The target is the Bacterial spore germination immunoglobulin-like domain-containing protein from Sandaracinus amylolyticus.

Target sequence: MRGRTLLIAITCALTAAACGTTPTEMHAEGTQRVPAAKAEIDVEMEGTHRDVDVQVSDLPEPQSLGEDFSRYGVWMIPSGGAPQFVGFLRYQSDIEYGELETRAPLDPVEIVVTAERGEIGTEPSDVVVLRRRID

Starting antibody Fv, with heavy (H:) and light (L:) chains each numbered sequentially: VH: EVKLLESGPGLVAPSESLSITCTISGFSLTDDGVSWIRQPPGKGLEWLGVIWEDGKTYFNSLFKSRLSITRDNSKSQVFLEMDSLQTDDTAMYYCAKVTITKGMDYWGQGTSVTVSS VL: EIVMTQSPKFMSTSIGDRVNITCKATQNTIIRRTWYQQKPGQSPQALIFLVKKRATGVPARFTGSGSGTDFTLTINNVKSEDLADYFCLQALRRLSTFGSGTKLEIK

Backbone model:
Amino acid sequence: MRGRTLLIAITCALTAAACGTTPTEMHAEGTQRVPAAKAEIDVEMEGTHRDVDVQVSDLPEPQSLGEDFSRYGVWMIPSGGAPQFVGFLRYQSDIEYGELETRAPLDPVEIVVTAERGEIGTEPSDVVVLRRRID
Amino acid sequence: EVKLLESGPGLVAPSESLSITCTISGFSLTDDGVSWIRQPPGKGLEWLGVIWEDGKTYFNSLFKSRLSITRDNSKSQVFLEMDSLQTDDTAMYYCAKVTITKGMDYWGQGTSVTVSS
Amino acid sequence: EIVMTQSPKFMSTSIGDRVNITCKATQNTIIRRTWYQQKPGQSPQALIFLVKKRATGVPARFTGSGSGTDFTLTINNVKSEDLADYFCLQALRRLSTFGSGTKLEIK
């Protein structure tokens, strides 16, 4: 066994074992506002947090959902808590796909994707693309 | 124009190691990943592993203990190393550009590796 | 562990026919689905990505669809140049899994 091979394999194995080797794949369908949208949310335990990959396909351009919408925002809402903005989807209009890799706490939260205007406020917009709780 | 070209040894004796170089052009290794795939004669495609734009690597668990994937971004090269080859490792070996959205969208022509005593 | 069950393994068809090739995954990942065509003696070429988006230069007679864990490549109006092996792929950041393949022959 070569030293480089063993080191790389050990690093990947330790990382996979520490992060969980079987990510949980969760799904969500678009709301009536965006019925074609489909989401996959991949969740992996990382000790003190969860790594979350939010993937959304069949996303129309935000402008098609209303004037002045320009981006898709992602929020996490703890049970009984206030929404927390975690980022915008990296949206590609030519293939109608958006993705965000982020972190979530170990406690249950609801993931909410919305169409958003310019600057982000303290509340998500009323144009919800999808929602999914991760426990 | 995106291109990938594999360069390997052709013939390897059993229990020896394999080294294959993938030379890329038309994209940056810091923008997109490179995946390694093999195809035994007359058989299907077997995914071996990937190196992503951030340098992280992941491997098929069936091969994980024998594989290493590294890169040299300045030379636009990705390297596959596999240890302890046996005759059933005989295959065409491919490198491919990979993205999350499109999978392996550009493939090299492949390099044939025969493991024979 | 992800298993990709692809069917049929072999299909013989006539020019002009409609062909369906199906992949079923053991985990429900409904977005990152890609189809490949591999003509004899060639490397695989992408046909469809993200379930239903055609890769550049792919004729419109190739379509993709999916529901839940199942996704399908449809070839409408089969032509002689469609003689190939076809593979589905489920691509995840940490693991990519190919289907076992479908050999399409043209009568």

Every structure and binding outcome here is computed rather than measured.

## Mutant 1

In the starting design, our first reference, L:I31 in CDR-L1 packs against target A39, E40, Q55, S57 and Y97, while L:R93 in CDR-L3 grazes target E101. Does L:I31->L + L:R93->K improve binding?

Result: No, a predicted regression. No reliable pose emerges, so contacts cannot explain it. Leucine's different branching may fit poorly, but either change could be responsible.

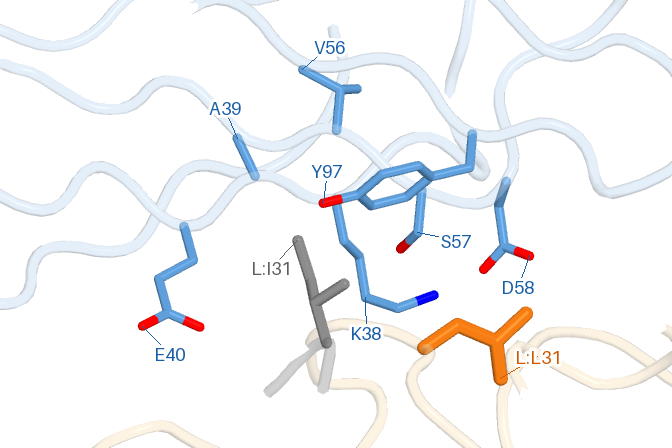
L:I31->L, with the old side chain gray, the new one orange, and target residues including A39, E40 and Y97 blue. Only one of the repeated predictions is pictured each time, with dashes for its possible hydrogen bonds; only those that persist from model to model count as bonds in the text.

## Mutant 2

L:K53 in CDR-L2 rests on target I95 and pairs with target E96; L:R93 skims target E101. Does L:K53->H + L:R93->K damage the interface?

Result: No, it is predicted to benefit binding, and becomes the reference. In a shifted pose, L:H53 lies against target I95 and hydrogen-bonds to its backbone, while L:K52 picks up target E96. L:K93 forms salt bridges with target D53 and E101. Either change may supply the gain, and the lysine's presence here casts suspicion on the leucine in mutant 1.

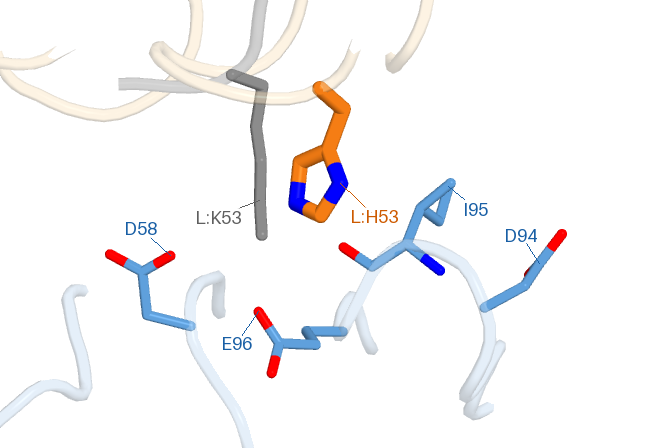
L:K53->H beside target D94, I95 and E96.

## Mutant 3

L:I31 now touches target K38, A39, E40, Q55 and S57. Does L:I31->T favour or disfavour binding?

Result: It does neither in the prediction, so the reference stays. The pose shifts, with threonine hydrogen-bonding to target E40 and packing against target Q55 and Y97. It branches like isoleucine, and its polar bonds may offset the lost hydrophobic surface.

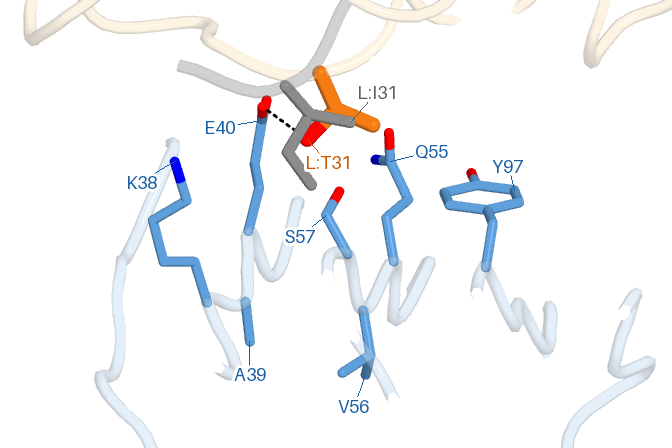
L:I31->T among target E40, Q55 and Y97.

## Mutant 4

Does L:I31->N, replacing the same isoleucine against target K38 to E40, Q55 and S57, improve binding?

Result: No, a computed regression. Asparagine touches target K38 and hydrogen-bonds to target D58, but the binder moves, separating L:L50 from target Y97 and breaking the L:K52 bridge to target D58. Taken together, the variants suggest that this site prefers branching at the beta carbon.

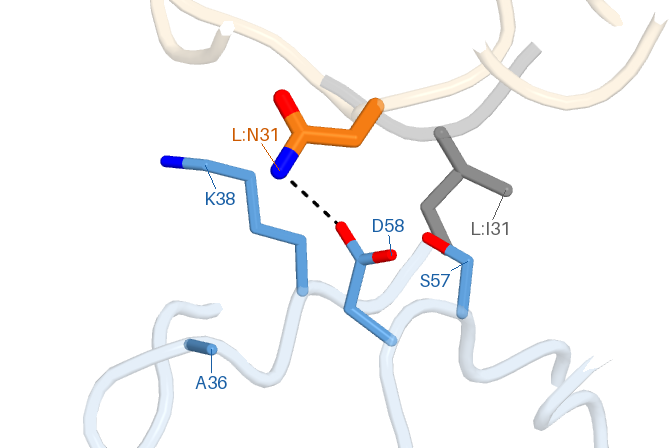
L:I31->N near target K38 and D58, with the old binder laid onto the new pose.

## Mutant 5

L:L92 in CDR-L3 leans on target E25. Does L:L92->S harm the interface?

Result: No, binding is expected to benefit, and this becomes the reference. Serine hydrogen-bonds to target E25. A hydroxyl probably suits that carboxylate better than a hydrocarbon does, even though L:N28 loses a backbone hydrogen bond to target H27.

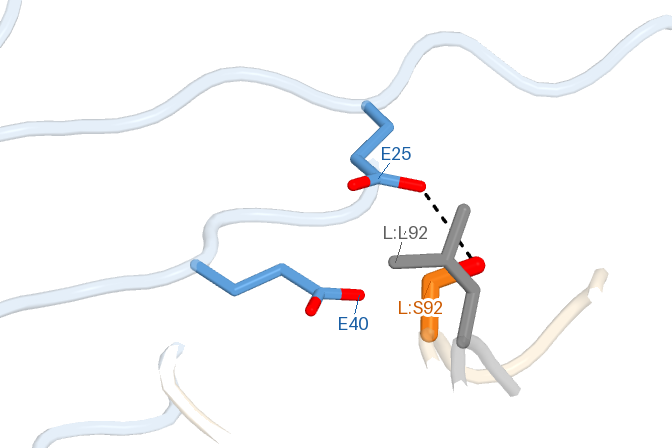
L:L92->S with target E25 and E40.

## Mutant 6

L:I30 in CDR-L1 only brushes target E25 and H27. Does L:I30->E help or hinder binding?

Result: Neither, as modelled, and isoleucine stays. Glutamate lies against target K38 but also approaches target E29, so attraction and repulsion may cancel.

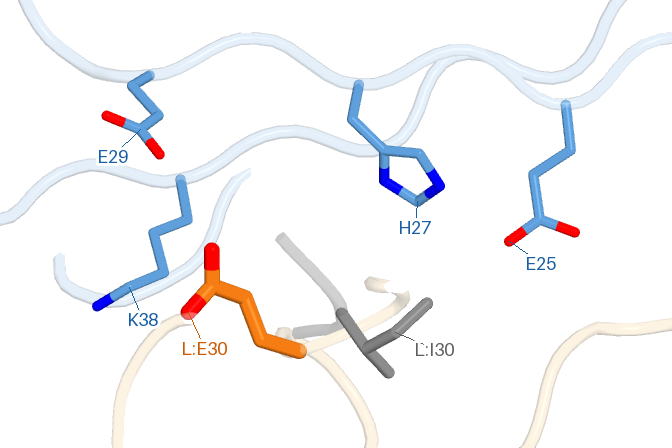
L:I30->E near target H27, E29 and K38.

## Mutant 7

L:R94 in CDR-L3 touches target P23 and forms a salt bridge with target D42. Is L:R94->A an improvement?

Result: No; predicted binding is neither better nor worse, and the reference stands. The pose shifts and alanine keeps only the contact with target P23. The bridge may contribute little, as is common when charges must shed water to pair.

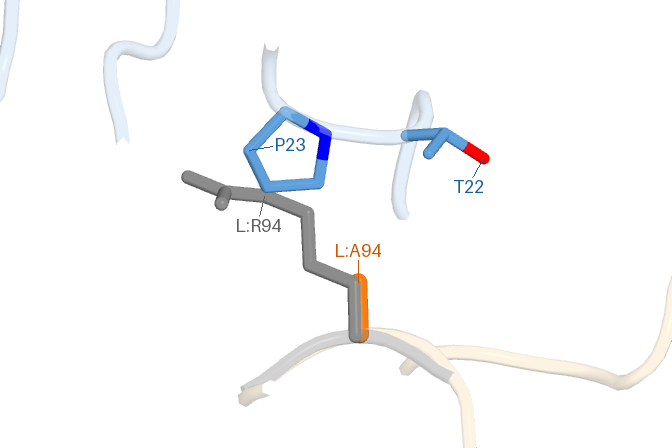
L:R94->A by target T22 and P23, with the old binder laid onto the new pose.

## Mutant 8

L:L50 in CDR-L2 sits against target I95 and Y97. Can you tell whether L:L50->S damages the interface?

Result: Yes, predicted binding suffers greatly. The mutant has no dependable pose to inspect. Small, polar serine probably cannot cover this hydrophobic patch as leucine does.

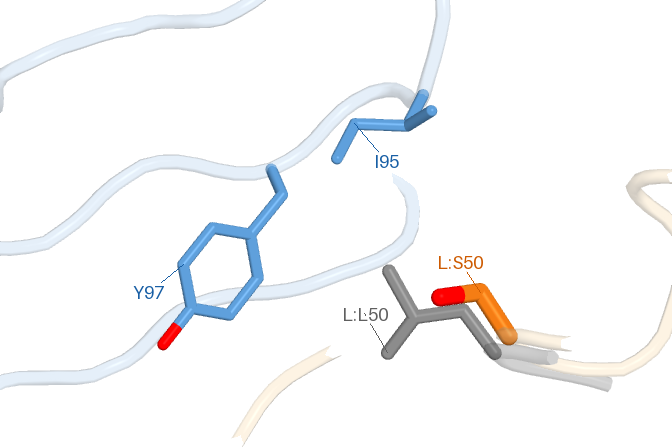
L:L50->S by target I95 and Y97, with the mutant laid onto the earlier pose.

## Mutant 9

L:R94 still contacts target P23 and D42. Does L:R94->M favour or disfavour binding?

Result: It is predicted to do neither, so arginine remains. Methionine, like alanine, touches only target P23, further suggesting that charge here is dispensable in this reference.

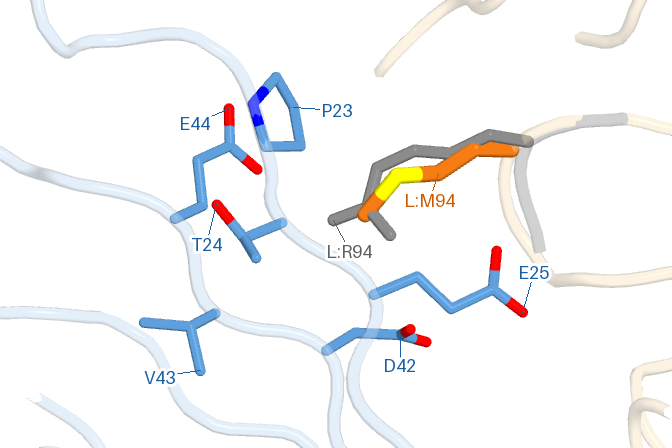
L:R94->M near target P23, D42 and E44.

## Mutant 10

H:T101 in CDR-H3 packs against target I95 and Y97, while L:I30 scarcely reaches target E25 and H27. Does H:T101->K + L:I30->G improve binding?

Result: No, a modelled regression. Lysine keeps both of threonine's partners and glycine makes a backbone hydrogen bond to target H27. However, L:L50 loses target I95, and H:K56 loses its bridge to target E44. Lysine may crowd the patch or glycine may loosen CDR-L1; their effects cannot be separated.

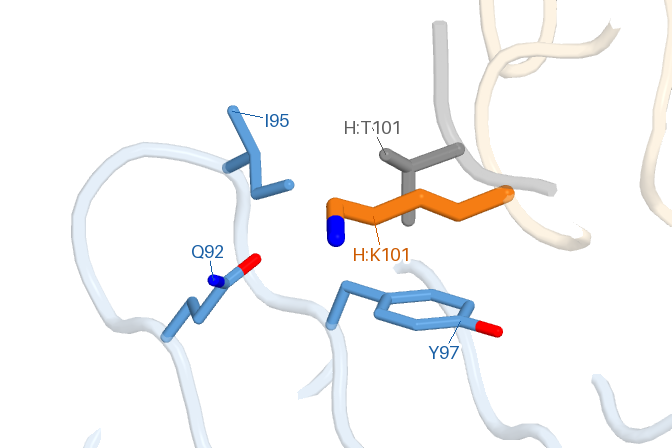
H:T101->K beside target Q92, I95 and Y97.

## Mutant 11

With H:T101 resting on target I95 and Y97, does H:T101->I damage the interface?

Result: Yes, binding is expected to suffer. Isoleucine retains only target Y97, and L:K93 loses its bridges to target D53 and E101. Extra bulk here may disturb the fit elsewhere, even when it is hydrophobic.

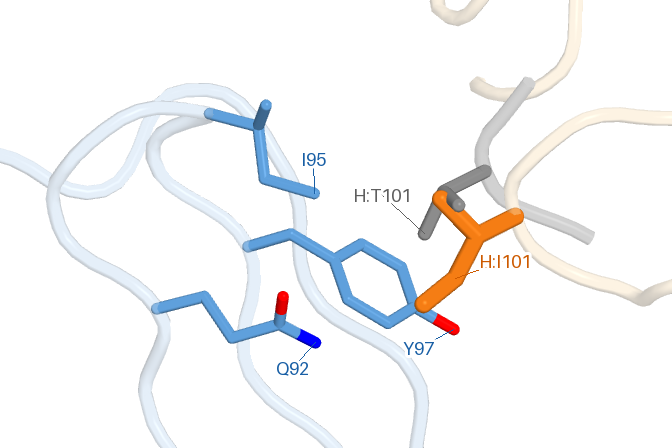
H:T101->I beside target Q92, I95 and Y97.

## Mutant 12

H:K56 in CDR-H2 forms salt bridges with target E44 and E46, as L:K93 does with target D53 and E101. Does H:K56->Y + L:K93->H favour or disfavour binding?

Result: It disfavours predicted binding. In the altered pose, tyrosine finds no lasting contact and histidine only grazes target R2, E40 and D42. Removing positive charge from opposite an acidic surface is the likely cause, though each change's share is unknown.

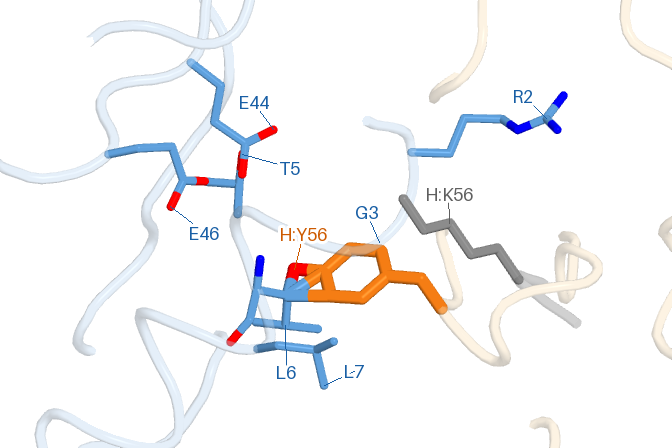
H:K56->Y with target residues including R2, E44 and E46.

## Mutant 13

L:T29 in CDR-L1 packs against target H27 and makes a backbone hydrogen bond to it. Is L:T29->H an improvement?

Result: No; computed binding is about the same, and the reference is kept. The packing goes but the backbone bond survives, which may be why the side chain matters little.

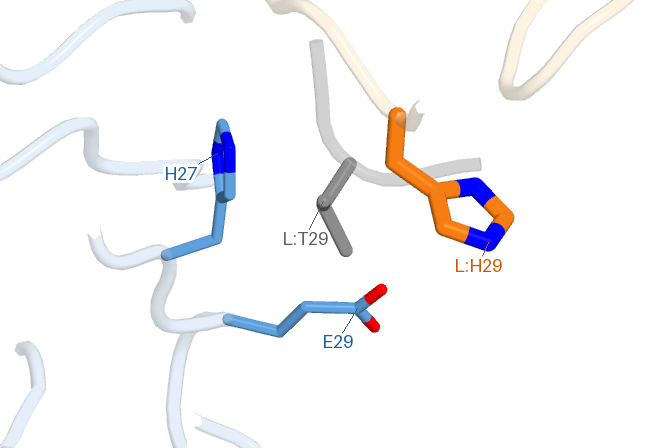
L:T29->H near target H27 and E29.

## Mutant 14

L:L50 covers target I95 and Y97, and its CDR-L2 neighbour L:K52 pairs with target D58 and E96. Does L:L50->Y + L:K52->Y harm the interface?

Result: Yes, modelled binding suffers severely. Without a trustworthy pose, the cause is uncertain. One ring may be too large for leucine's place, while the other removes a charge suited to the nearby acids.

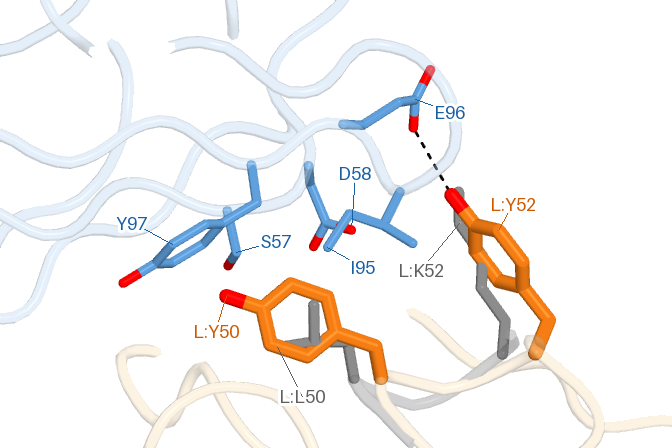
L:L50->Y + L:K52->Y near target D58, I95, E96 and Y97.

## Mutant 15

H:T101 lies against target I95 and Y97, and L:I30 lightly touches target E25 and H27. Does H:T101->G + L:I30->E favour or disfavour binding?

Result: It strongly favours predicted binding, and becomes the reference. Glycine hardly meets the patch, but the pose shifts: H:I100 reaches target R90 and Q92, and H:E53 pairs with target R90. L:E30 forms a salt bridge with target K38, a hydrogen bond to target H27 and a backbone hydrogen bond to target E40. Some contacts go, including the H:K56 bridge to target E44.

L:I30->E alone was neutral on the same reference, so the gain appears to need glycine, by itself or together with glutamate. Removing the side chain may let the binder settle differently.

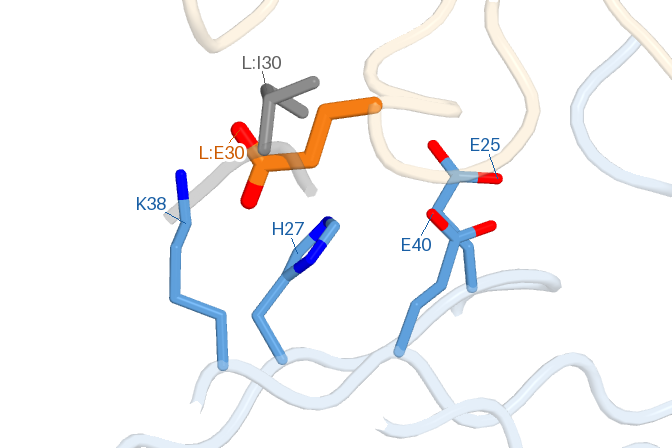
L:I30->E among target E25, H27, K38 and E40.

## What the predictions favour

Mutant 15 is the best design, with a confidently modelled interface and far better predicted binding than the start. It carries H:T101->G + L:I30->E + L:K53->H + L:L92->S + L:R93->K.

Final sequence: VH: EVKLLESGPGLVAPSESLSITCTISGFSLTDDGVSWIRQPPGKGLEWLGVIWEDGKTYFNSLFKSRLSITRDNSKSQVFLEMDSLQTDDTAMYYCAKVTIGKGMDYWGQGTSVTVSS VL: EIVMTQSPKFMSTSIGDRVNITCKATQNTEIRRTWYQQKPGQSPQALIFLVKHRATGVPARFTGSGSGTDFTLTINNVKSEDLADYFCLQASKRLSTFGSGTKLEIK

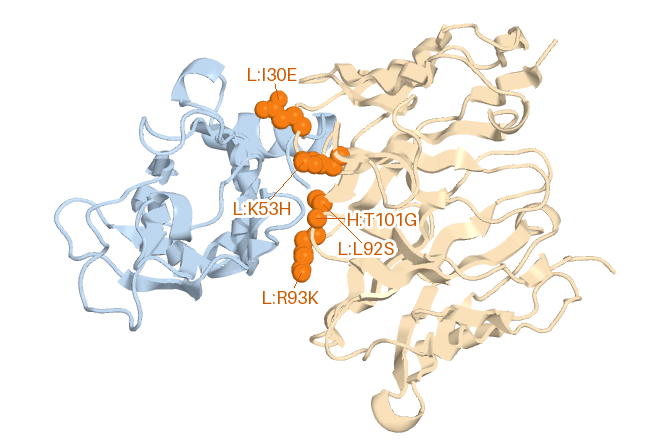
The final complex, with the target pale blue, the binder pale orange and side chains that differ from the start as orange spheres.

The predictions favour hydrophobic cover for target I95 and Y97, centred on L:L50 and supported by L:H53 and H:I100. Beside it, L:I31 appears to need a beta-branched side chain, with threonine also tolerated. Small residues do well as H:G101, tested only alongside L:E30, and as polar L:S92.

Around this core, the models favour complementary charges. L:R32 meets target D53 and E99, L:K52 meets target D58 and H:K102 meets target D94, while L:E30 and H:E53 face target K38 and R90 respectively. Not every bridge is essential: L:R94 was replaceable, though it was not retested in the final pose, where it pairs with target E44, E46 and D51.

The predictions argue against serine in place of L:L50, paired tyrosines at L:L50 and L:K52, asparagine and perhaps leucine at L:I31, bulky replacements for H:G101, and removing the H:K56 and L:K93 charges together.